# Minibinder variants against a Verrucomicrobiaceae zinc-finger protein

The target is a transcription factor zinc-finger domain-containing protein from Verrucomicrobiaceae.

Target sequence, possibly a single domain: MKVSTHTCPVCGFDQLKEAPRSKSGSASFEICPACGFQFGVSDDDDGLTYDEWREDWITRGMEWSSRGIKTPRGWKPEALLKSVLKKKK

Starting binder sequence: SLEERKIRAIRRARKRINKRLQELYDEGRNSDEEILREASKIMQEEVAKENFSEEDILDVADIVAIVQLEGYYGVPFEEVMRAFKEYQREYGQ

Here is the predicted structure of the unmutated complex.
Amino acid sequence: MKVSTHTCPVCGFDQLKEAPRSKSGSASFEICPACGFQFGVSDDDDGLTYDEWREDWITRGMEWSSRGIKTPRGWKPEALLKSVLKKKK
Amino acid sequence: SLEERKIRAIRRARKRINKRLQELYDEGRNSDEEILREASKIMQEEVAKENFSEEDILDVADIVAIVQLEGYYGVPFEEVMRAFKEYQREYGQ
């Protein structure tokens, strides 16, 4: 049973604590534990798009990014990524 | 505005903290004590740039603690805030 959660638009991880952007456009500053994208920094500061980060993350093998939180059992990055890319088309 | 200043401080702190903690992990120096001390130092430095009230400093620290330290590095929010408040009493101002 899940509390309200948000999906990472980069990699499809579905347990983000906040939406990447508020309705006003303010970044959450959350770091996706799966792909490592930091909302408000990787994009706003560093100039990377979600697509650019995603491609780099895929090239590096879709490894779990967080070093302080254990990889969830049953995490399947390919399946989650497929869902994200299906919505994009 | 006050909200824009908070956002800037949060952004700077979270960027620096991520870079520093990644270095600690790379060096094998990622004990809770070292993580908490380095995160607290960076938070204090970044809030000091904005001339915040004590209440607003804690508001900024709460966000960094919840979303980054707990949400990415797995360090409990209460431990982060305790360490930051202690650091602030010793080195703040």

All structures here are predicted, and every binding outcome is computed from their interfaces rather than measured.

1. The first round changes binder isoleucine 10 to tyrosine and tyrosine 72 to serine. Ile10, in helix 1, has no steady target contact; Tyr72, in helix 3, rests against target Ile31, Cys32, Pro33 and Ser66 and hydrogen-bonds to Ser65 and Ser66. Predicted binding is sharply reduced, and the start remains the parent sequence. No reliable complex emerges. Losing the aromatic ring at 72 is a plausible cause, though the two edits are not separated.

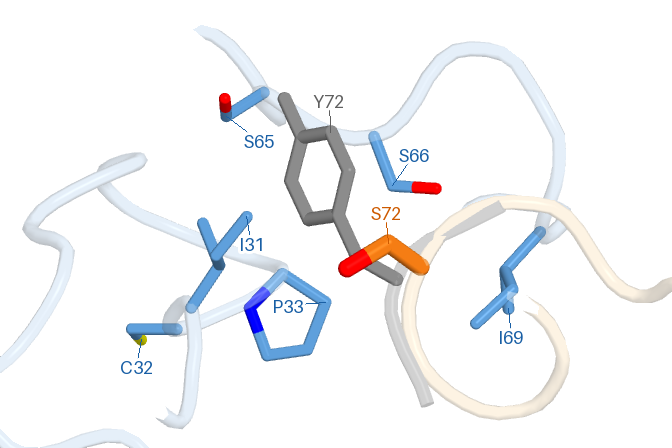
Tyrosine 72 to serine, overlaid on the earlier pose, with the old side chain gray, the new one orange and target residues including Ile31, Pro33 and Ser65 blue. Each close-up shows one of several predicted models, with close polar atoms joined by dashes; some don't hold up in repeat predictions, and the text doesn't count them.

2. Binder isoleucine 7 to methionine alters a helix 1 residue with no steady target partner. Predicted binding is essentially unchanged, and the edit is not kept. Methionine finds no partner either, which probably explains the tie.

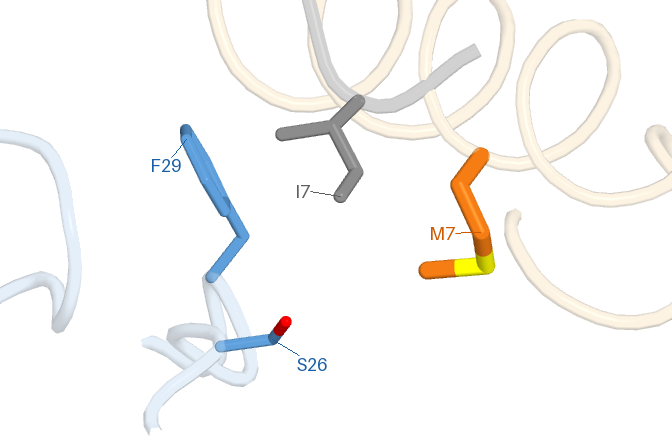
Isoleucine 7 to methionine, with target Ser26 and Phe29.

3. This round pairs binder valine 67 to histidine with tyrosine 72 to isoleucine, both in helix 3. Val67 lies against target Glu18 and Glu30, while Tyr72 covers the target patch around Pro33 and Ser65. The variant is far less likely to bind, by the model, and is dropped. Its placement is uncertain; crowding at 67, loss of the tyrosine's ring and hydroxyl, or both could be responsible.

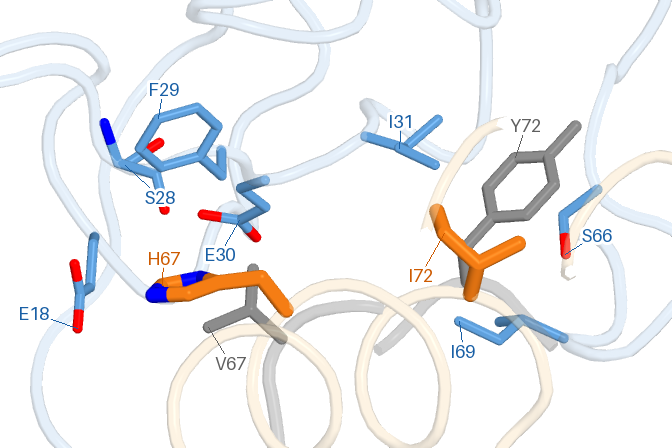
Valine 67 to histidine and tyrosine 72 to isoleucine, with target Glu18, Glu30, Ile31 and Ser66.

4. Binder lysine 15 to methionine replaces a helix 1 side chain touching target Val41. The variant performs about equally in silico, so the parent sequence stays. Met15 still touches Val41, and binder Arg14 gains contact with target Glu30. A long nonpolar stretch, which both residues offer, seems sufficient here.

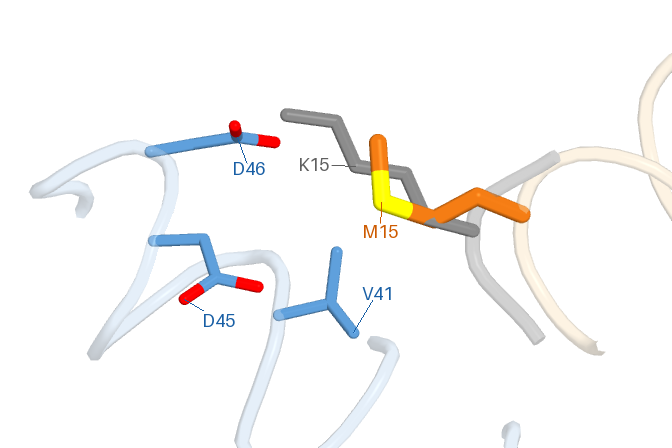
Lysine 15 to methionine, with target Val41, Asp45 and Asp46.

5. Binder isoleucine 63 to histidine changes a helix 3 residue that makes no consistent target contact. Predicted binding is improved, and this becomes the parent sequence. His63 only grazes target Glu18. A polar ring may suit that acidic neighbor better than a hydrocarbon does, but so faint a contact explains little.

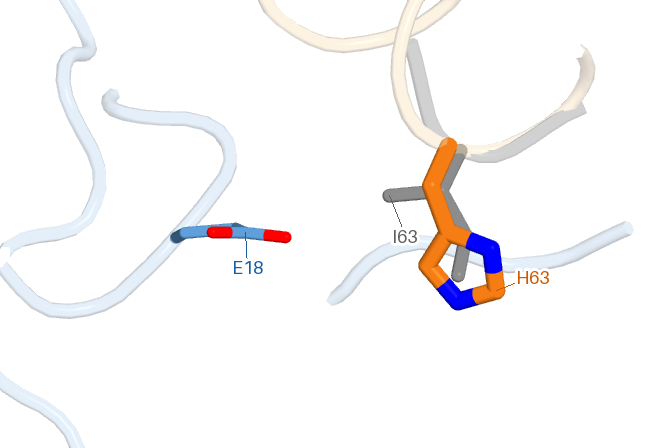
Isoleucine 63 to histidine near target Glu18, with the old binder overlaid on the new pose.

6. Binder valine 67 to glycine removes the side chain lying against target Glu18 and Glu30. The edit is expected to hurt greatly and is discarded. The model cannot place the binder with confidence. Glycine probably leaves a gap at the interface and may also loosen helix 3.

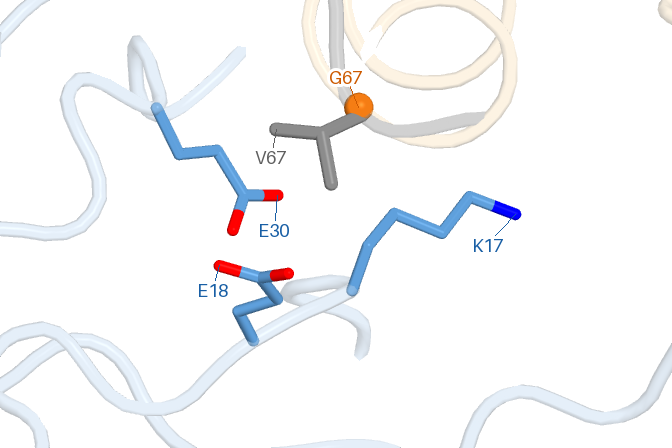
Valine 67 to glycine, overlaid on the earlier pose, with target Lys17, Glu18 and Glu30.

7. Binder arginine 11 to glutamate comes with glycine 74 to phenylalanine. Arg11, in helix 1, leans on target Phe29; Gly74, in a loop, brushes target Gly68 and Ile69. The pair underperforms severely in silico and is dropped. No dependable arrangement is predicted. Either the charge reversal or added bulk in the loop could be the cause.

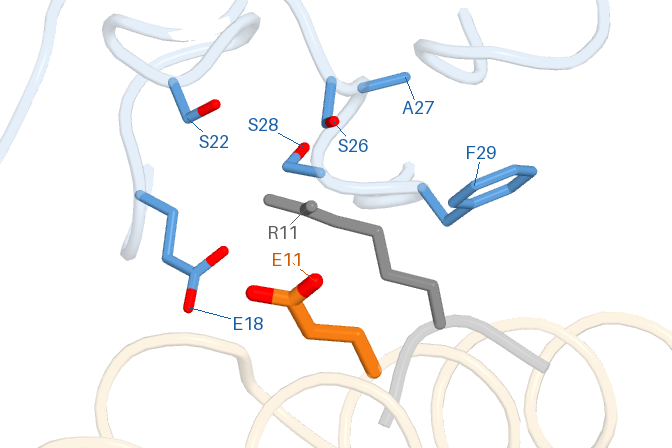
Arginine 11 to glutamate, overlaid on the earlier pose, with target Glu18, Ser26 and Phe29.

8. Binder valine 67 to serine puts a small polar group where valine meets target Glu18 and Glu30. Predicted binding is reduced, and valine stays. Ser67 retains only the Glu30 contact, while binder Arg14 gains a hydrogen bond to the target's Phe29 backbone. Serine appears too small to span both glutamates.

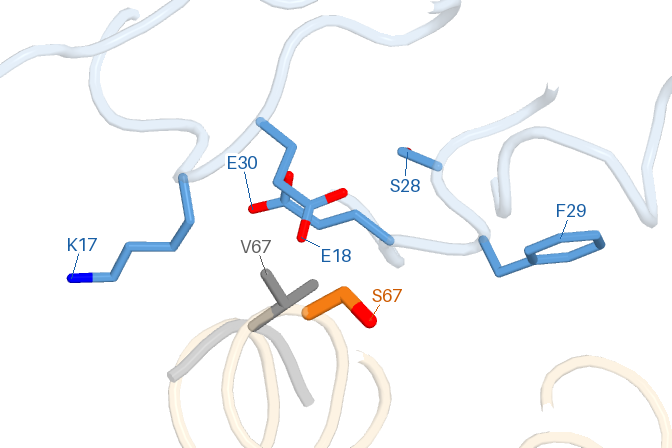
Valine 67 to serine, with target Glu18, Phe29 and Glu30.

9. The edit is binder arginine 14 to lysine, in helix 1. Arg14 forms a salt bridge with target Glu18, hydrogen-bonds to the Ser28 backbone and touches Phe29. Predicted binding is about the same, and the parent sequence stands. Lys14 keeps all but the salt bridge, suggesting that this ion pair contributes little.

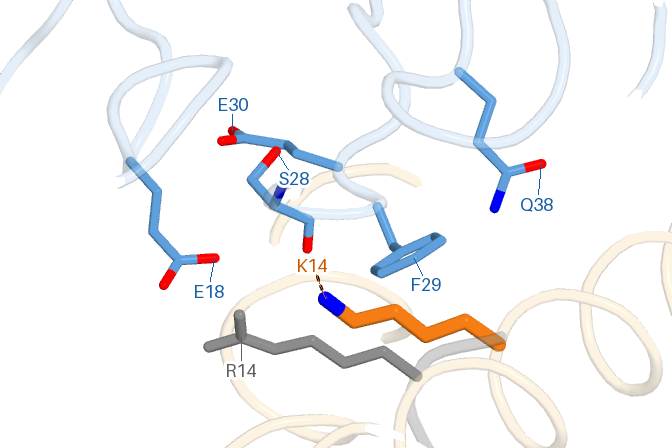
Arginine 14 to lysine, with target Glu18, Ser28 and Phe29.

10. Binder valine 67 to tryptophan enlarges the residue facing target Glu18 and Glu30. By the model, the variant is much less likely to bind, and it is set aside. It has no well-defined bound position. The indole probably overfills a space that glycine and serine underfill.

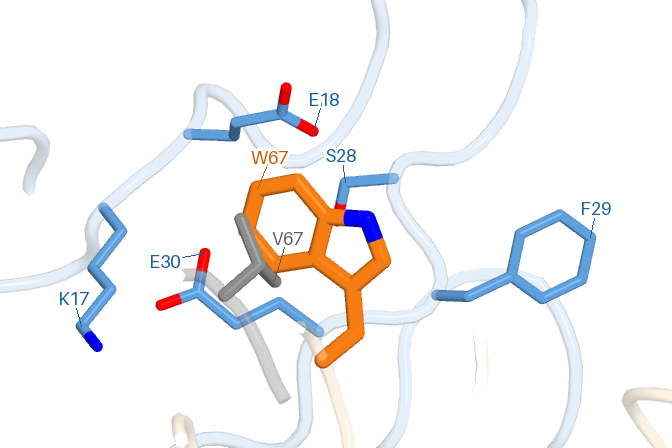
Valine 67 to tryptophan, with target Lys17, Glu18 and Glu30.

11. Binder phenylalanine 77 to leucine alters a helix 4 residue without lasting target contact. The edit is expected to be neutral and is not carried forward. Leu77 likewise stays out of the interface, so this hydrophobic swap presumably has little to disturb.

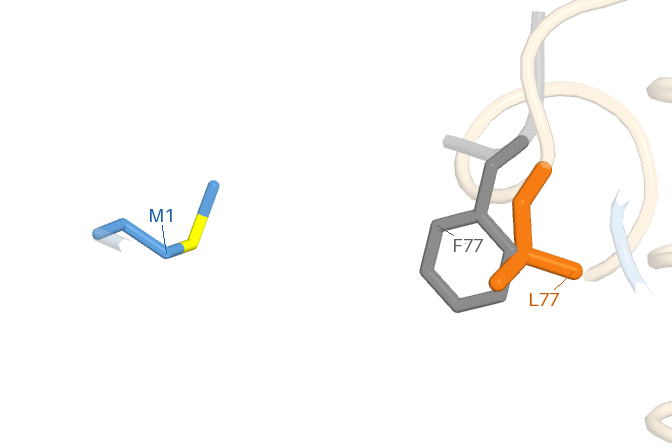
Phenylalanine 77 to leucine, with target Met1.

12. This round combines binder isoleucine 7 to glutamine with arginine 11 to lysine. Ile7 has no steady partner, and Arg11 rests on target Phe29. Predicted binding is greatly improved, and both edits enter the parent sequence. Lys11 keeps the Phe29 contact and hydrogen-bonds to target Ser26, binder Asn18 gains a hydrogen bond to target Gln38, and Gln7 has no steady contact. Helix 1 may sit better, but neither edit can be credited alone.

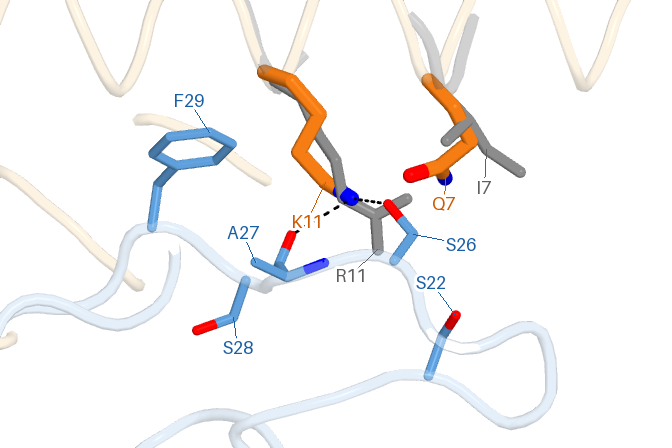
Isoleucine 7 to glutamine and arginine 11 to lysine, with target Ser26, Ala27 and Phe29.

13. Binder lysine 11 to glycine removes the side chain that reaches target Ser26 and Phe29. The variant underperforms in silico, so lysine is retained. Gly11 hardly reaches Phe29, the Ser26 hydrogen bond disappears, and binder Glu70 loses its salt bridge to target Lys17. Side-chain reach at 11 probably helps seat the binder.

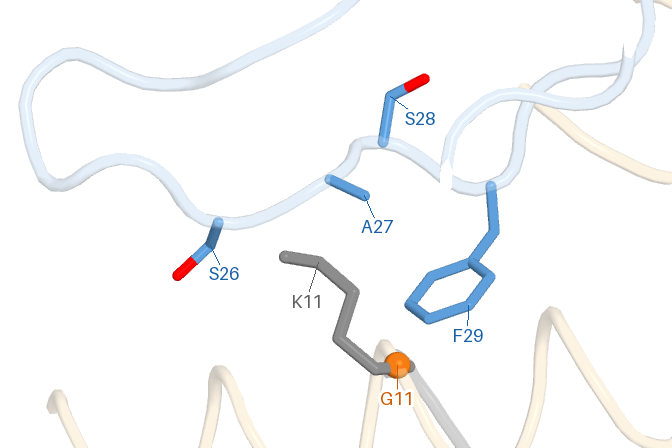
Lysine 11 to glycine, with target Ser26 and Phe29.

14. Binder glutamine 68 to leucine accompanies tyrosine 72 to asparagine. Gln68, in helix 3, hydrogen-bonds to the target's Phe29 backbone, and Tyr72 spans the target patch around Ile31 and Ser65. Predicted binding is strongly reduced, and neither edit is kept. No trustworthy complex results. Leucine's side chain cannot hydrogen-bond and asparagine lacks a ring; either loss could matter.

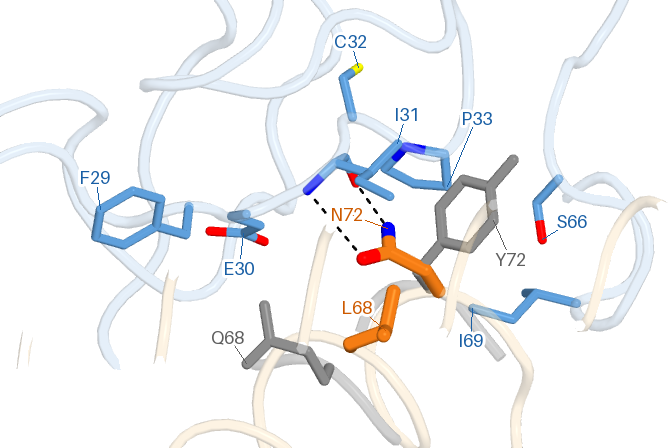
Glutamine 68 to leucine and tyrosine 72 to asparagine, with target Phe29, Ile31, Pro33 and Ser66.

15. The edits are binder tyrosine 25 to tryptophan and valine 67 to asparagine. Tyr25, in helix 1, lies against target Arg67, and binder Val67 against target Glu18 and Glu30. Together they are expected to hurt badly and are dropped. Trp25 preserves its contact, while Asn67 hydrogen-bonds to Glu18 but leaves Glu30. Binder Asn18 and Gln68 lose their bonds to the target's Phe29 backbone, and binder Ile66 parts from target Lys17. The other results at binder position 67 make asparagine the likelier cause, though it is not tested alone.

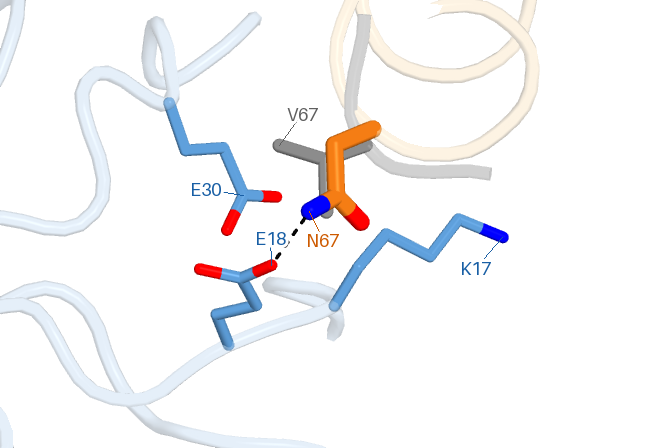
Valine 67 to asparagine, with target Lys17, Glu18 and Glu30.

16. Binder asparagine 18 to arginine changes a helix 1 residue that touches target Ile31 and hydrogen-bonds to Gln38 and the Phe29 backbone. The model finds binding far less likely, and asparagine stays. Arg18 still touches Ile31 but bonds to the target's Gly36 backbone instead. Binder Lys11, Ile66 and Gln68 lose their links to target Ser26, Lys17 and Phe29 respectively, suggesting that the longer side chain displaces both helices.

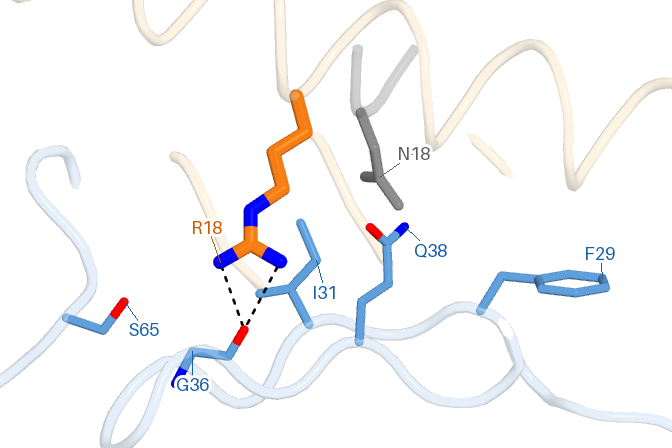
Asparagine 18 to arginine, with target Phe29, Ile31, Gly36 and Gln38.

17. Binder glutamine 22 to asparagine shortens a helix 1 residue that hydrogen-bonds to target Arg67. The variant outperforms the parent sequence in silico and replaces it. Asn22 bonds to Arg67 through its own backbone. Binder Ile10 now meets target Phe29, and binder Lys11 trades target Ser26 for a salt bridge with Asp45. Binder Arg14 exchanges its bonds to target Glu18 and Ser28 for one to the Phe29 backbone. The shorter side chain may let helix 1 settle differently.

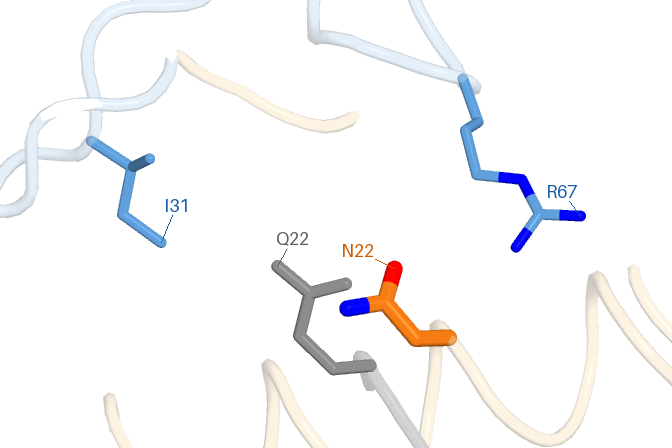
Glutamine 22 to asparagine, with target Ile31 and Arg67.

18. Binder arginine 14 to valine replaces a residue that now touches target Phe29, Ile31 and Gln38, hydrogen-bonding to Gln38 and the Phe29 backbone. The edit is expected to help and joins the parent sequence. Val14 simply rests on Phe29. The contacts do not explain the gain, although packing against that ring, shared by arginine, lysine and valine, may be this position's main job.

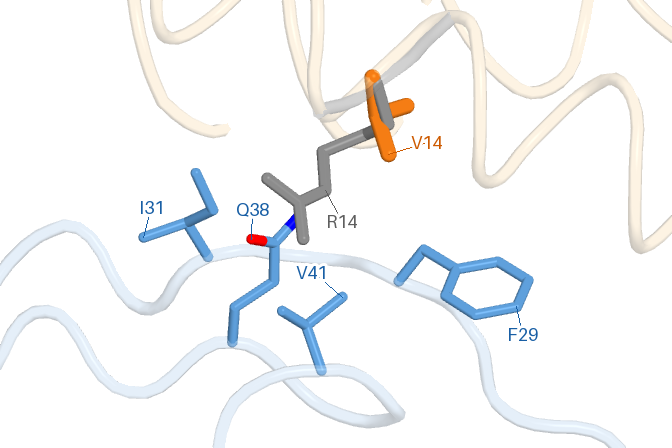
Arginine 14 to valine, with target Phe29, Ile31 and Gln38.

19. Binder asparagine 22 to aspartate puts a charge on the residue whose backbone bonds to target Arg67. Predicted binding is effectively unchanged, and asparagine remains. Asp22 keeps the backbone bond and adds a salt bridge to Arg67, whose benefit may be offset by the cost of stripping water from the charges.

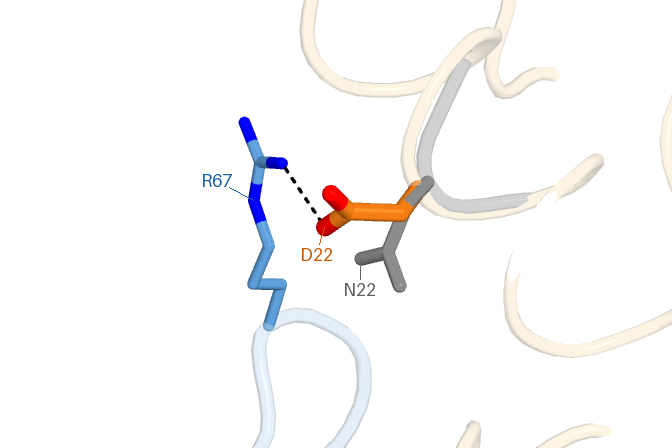
Asparagine 22 to aspartate, with target Arg67.

The best design overall comes from round 18. It carries isoleucine 7 to glutamine, arginine 11 to lysine, arginine 14 to valine, glutamine 22 to asparagine and isoleucine 63 to histidine. It far outperforms the start in silico, and its interface is predicted with confidence.

Final binder sequence: SLEERKQRAIKRAVKRINKRLNELYDEGRNSDEEILREASKIMQEEVAKENFSEEDILDVADHVAIVQLEGYYGVPFEEVMRAFKEYQREYGQ

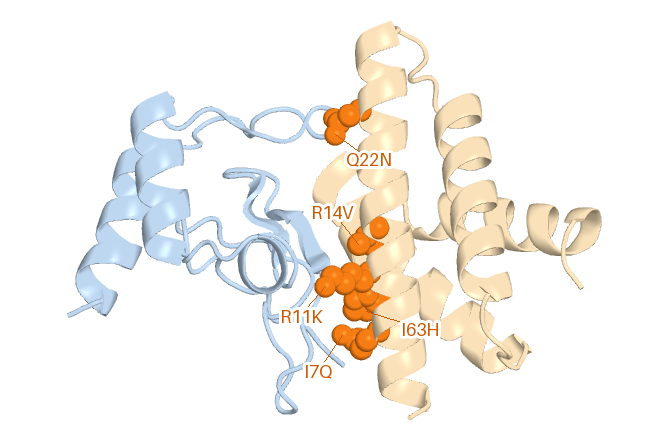
The final complex, with the target pale blue, the binder pale orange and side chains that differ from the start as orange spheres.

The predictions favor a binder that engages this target through helices 1 and 3. On helix 1, binder Ile10, Lys11 and Val14 offer nonpolar surface to target Phe29. Binder Lys11 and Lys15 pair with target Asp45, although methionine serves equally at 15 in the starting design. Compact polar residues suit binder positions 18 and 22: asparagine beside target Ile31, and asparagine or aspartate beside target Arg67, which binder Tyr25 and Asp26 also hold.

On helix 3, the model prefers a medium-sized nonpolar residue, valine, at 67 against target Glu18 and Glu30. It favors histidine at 63, which bonds to the target's Ser28 backbone in the final design, while binder Ile66 and Glu70 engage target Lys17. Binder Tyr72 appears worth keeping for its ring and hydrogen bonds, though it is only ever replaced alongside another edit. The predictions argue against shrinking or greatly enlarging binder Val67, placing glycine at 11 or arginine at 18, and assuming that an extra salt bridge will help.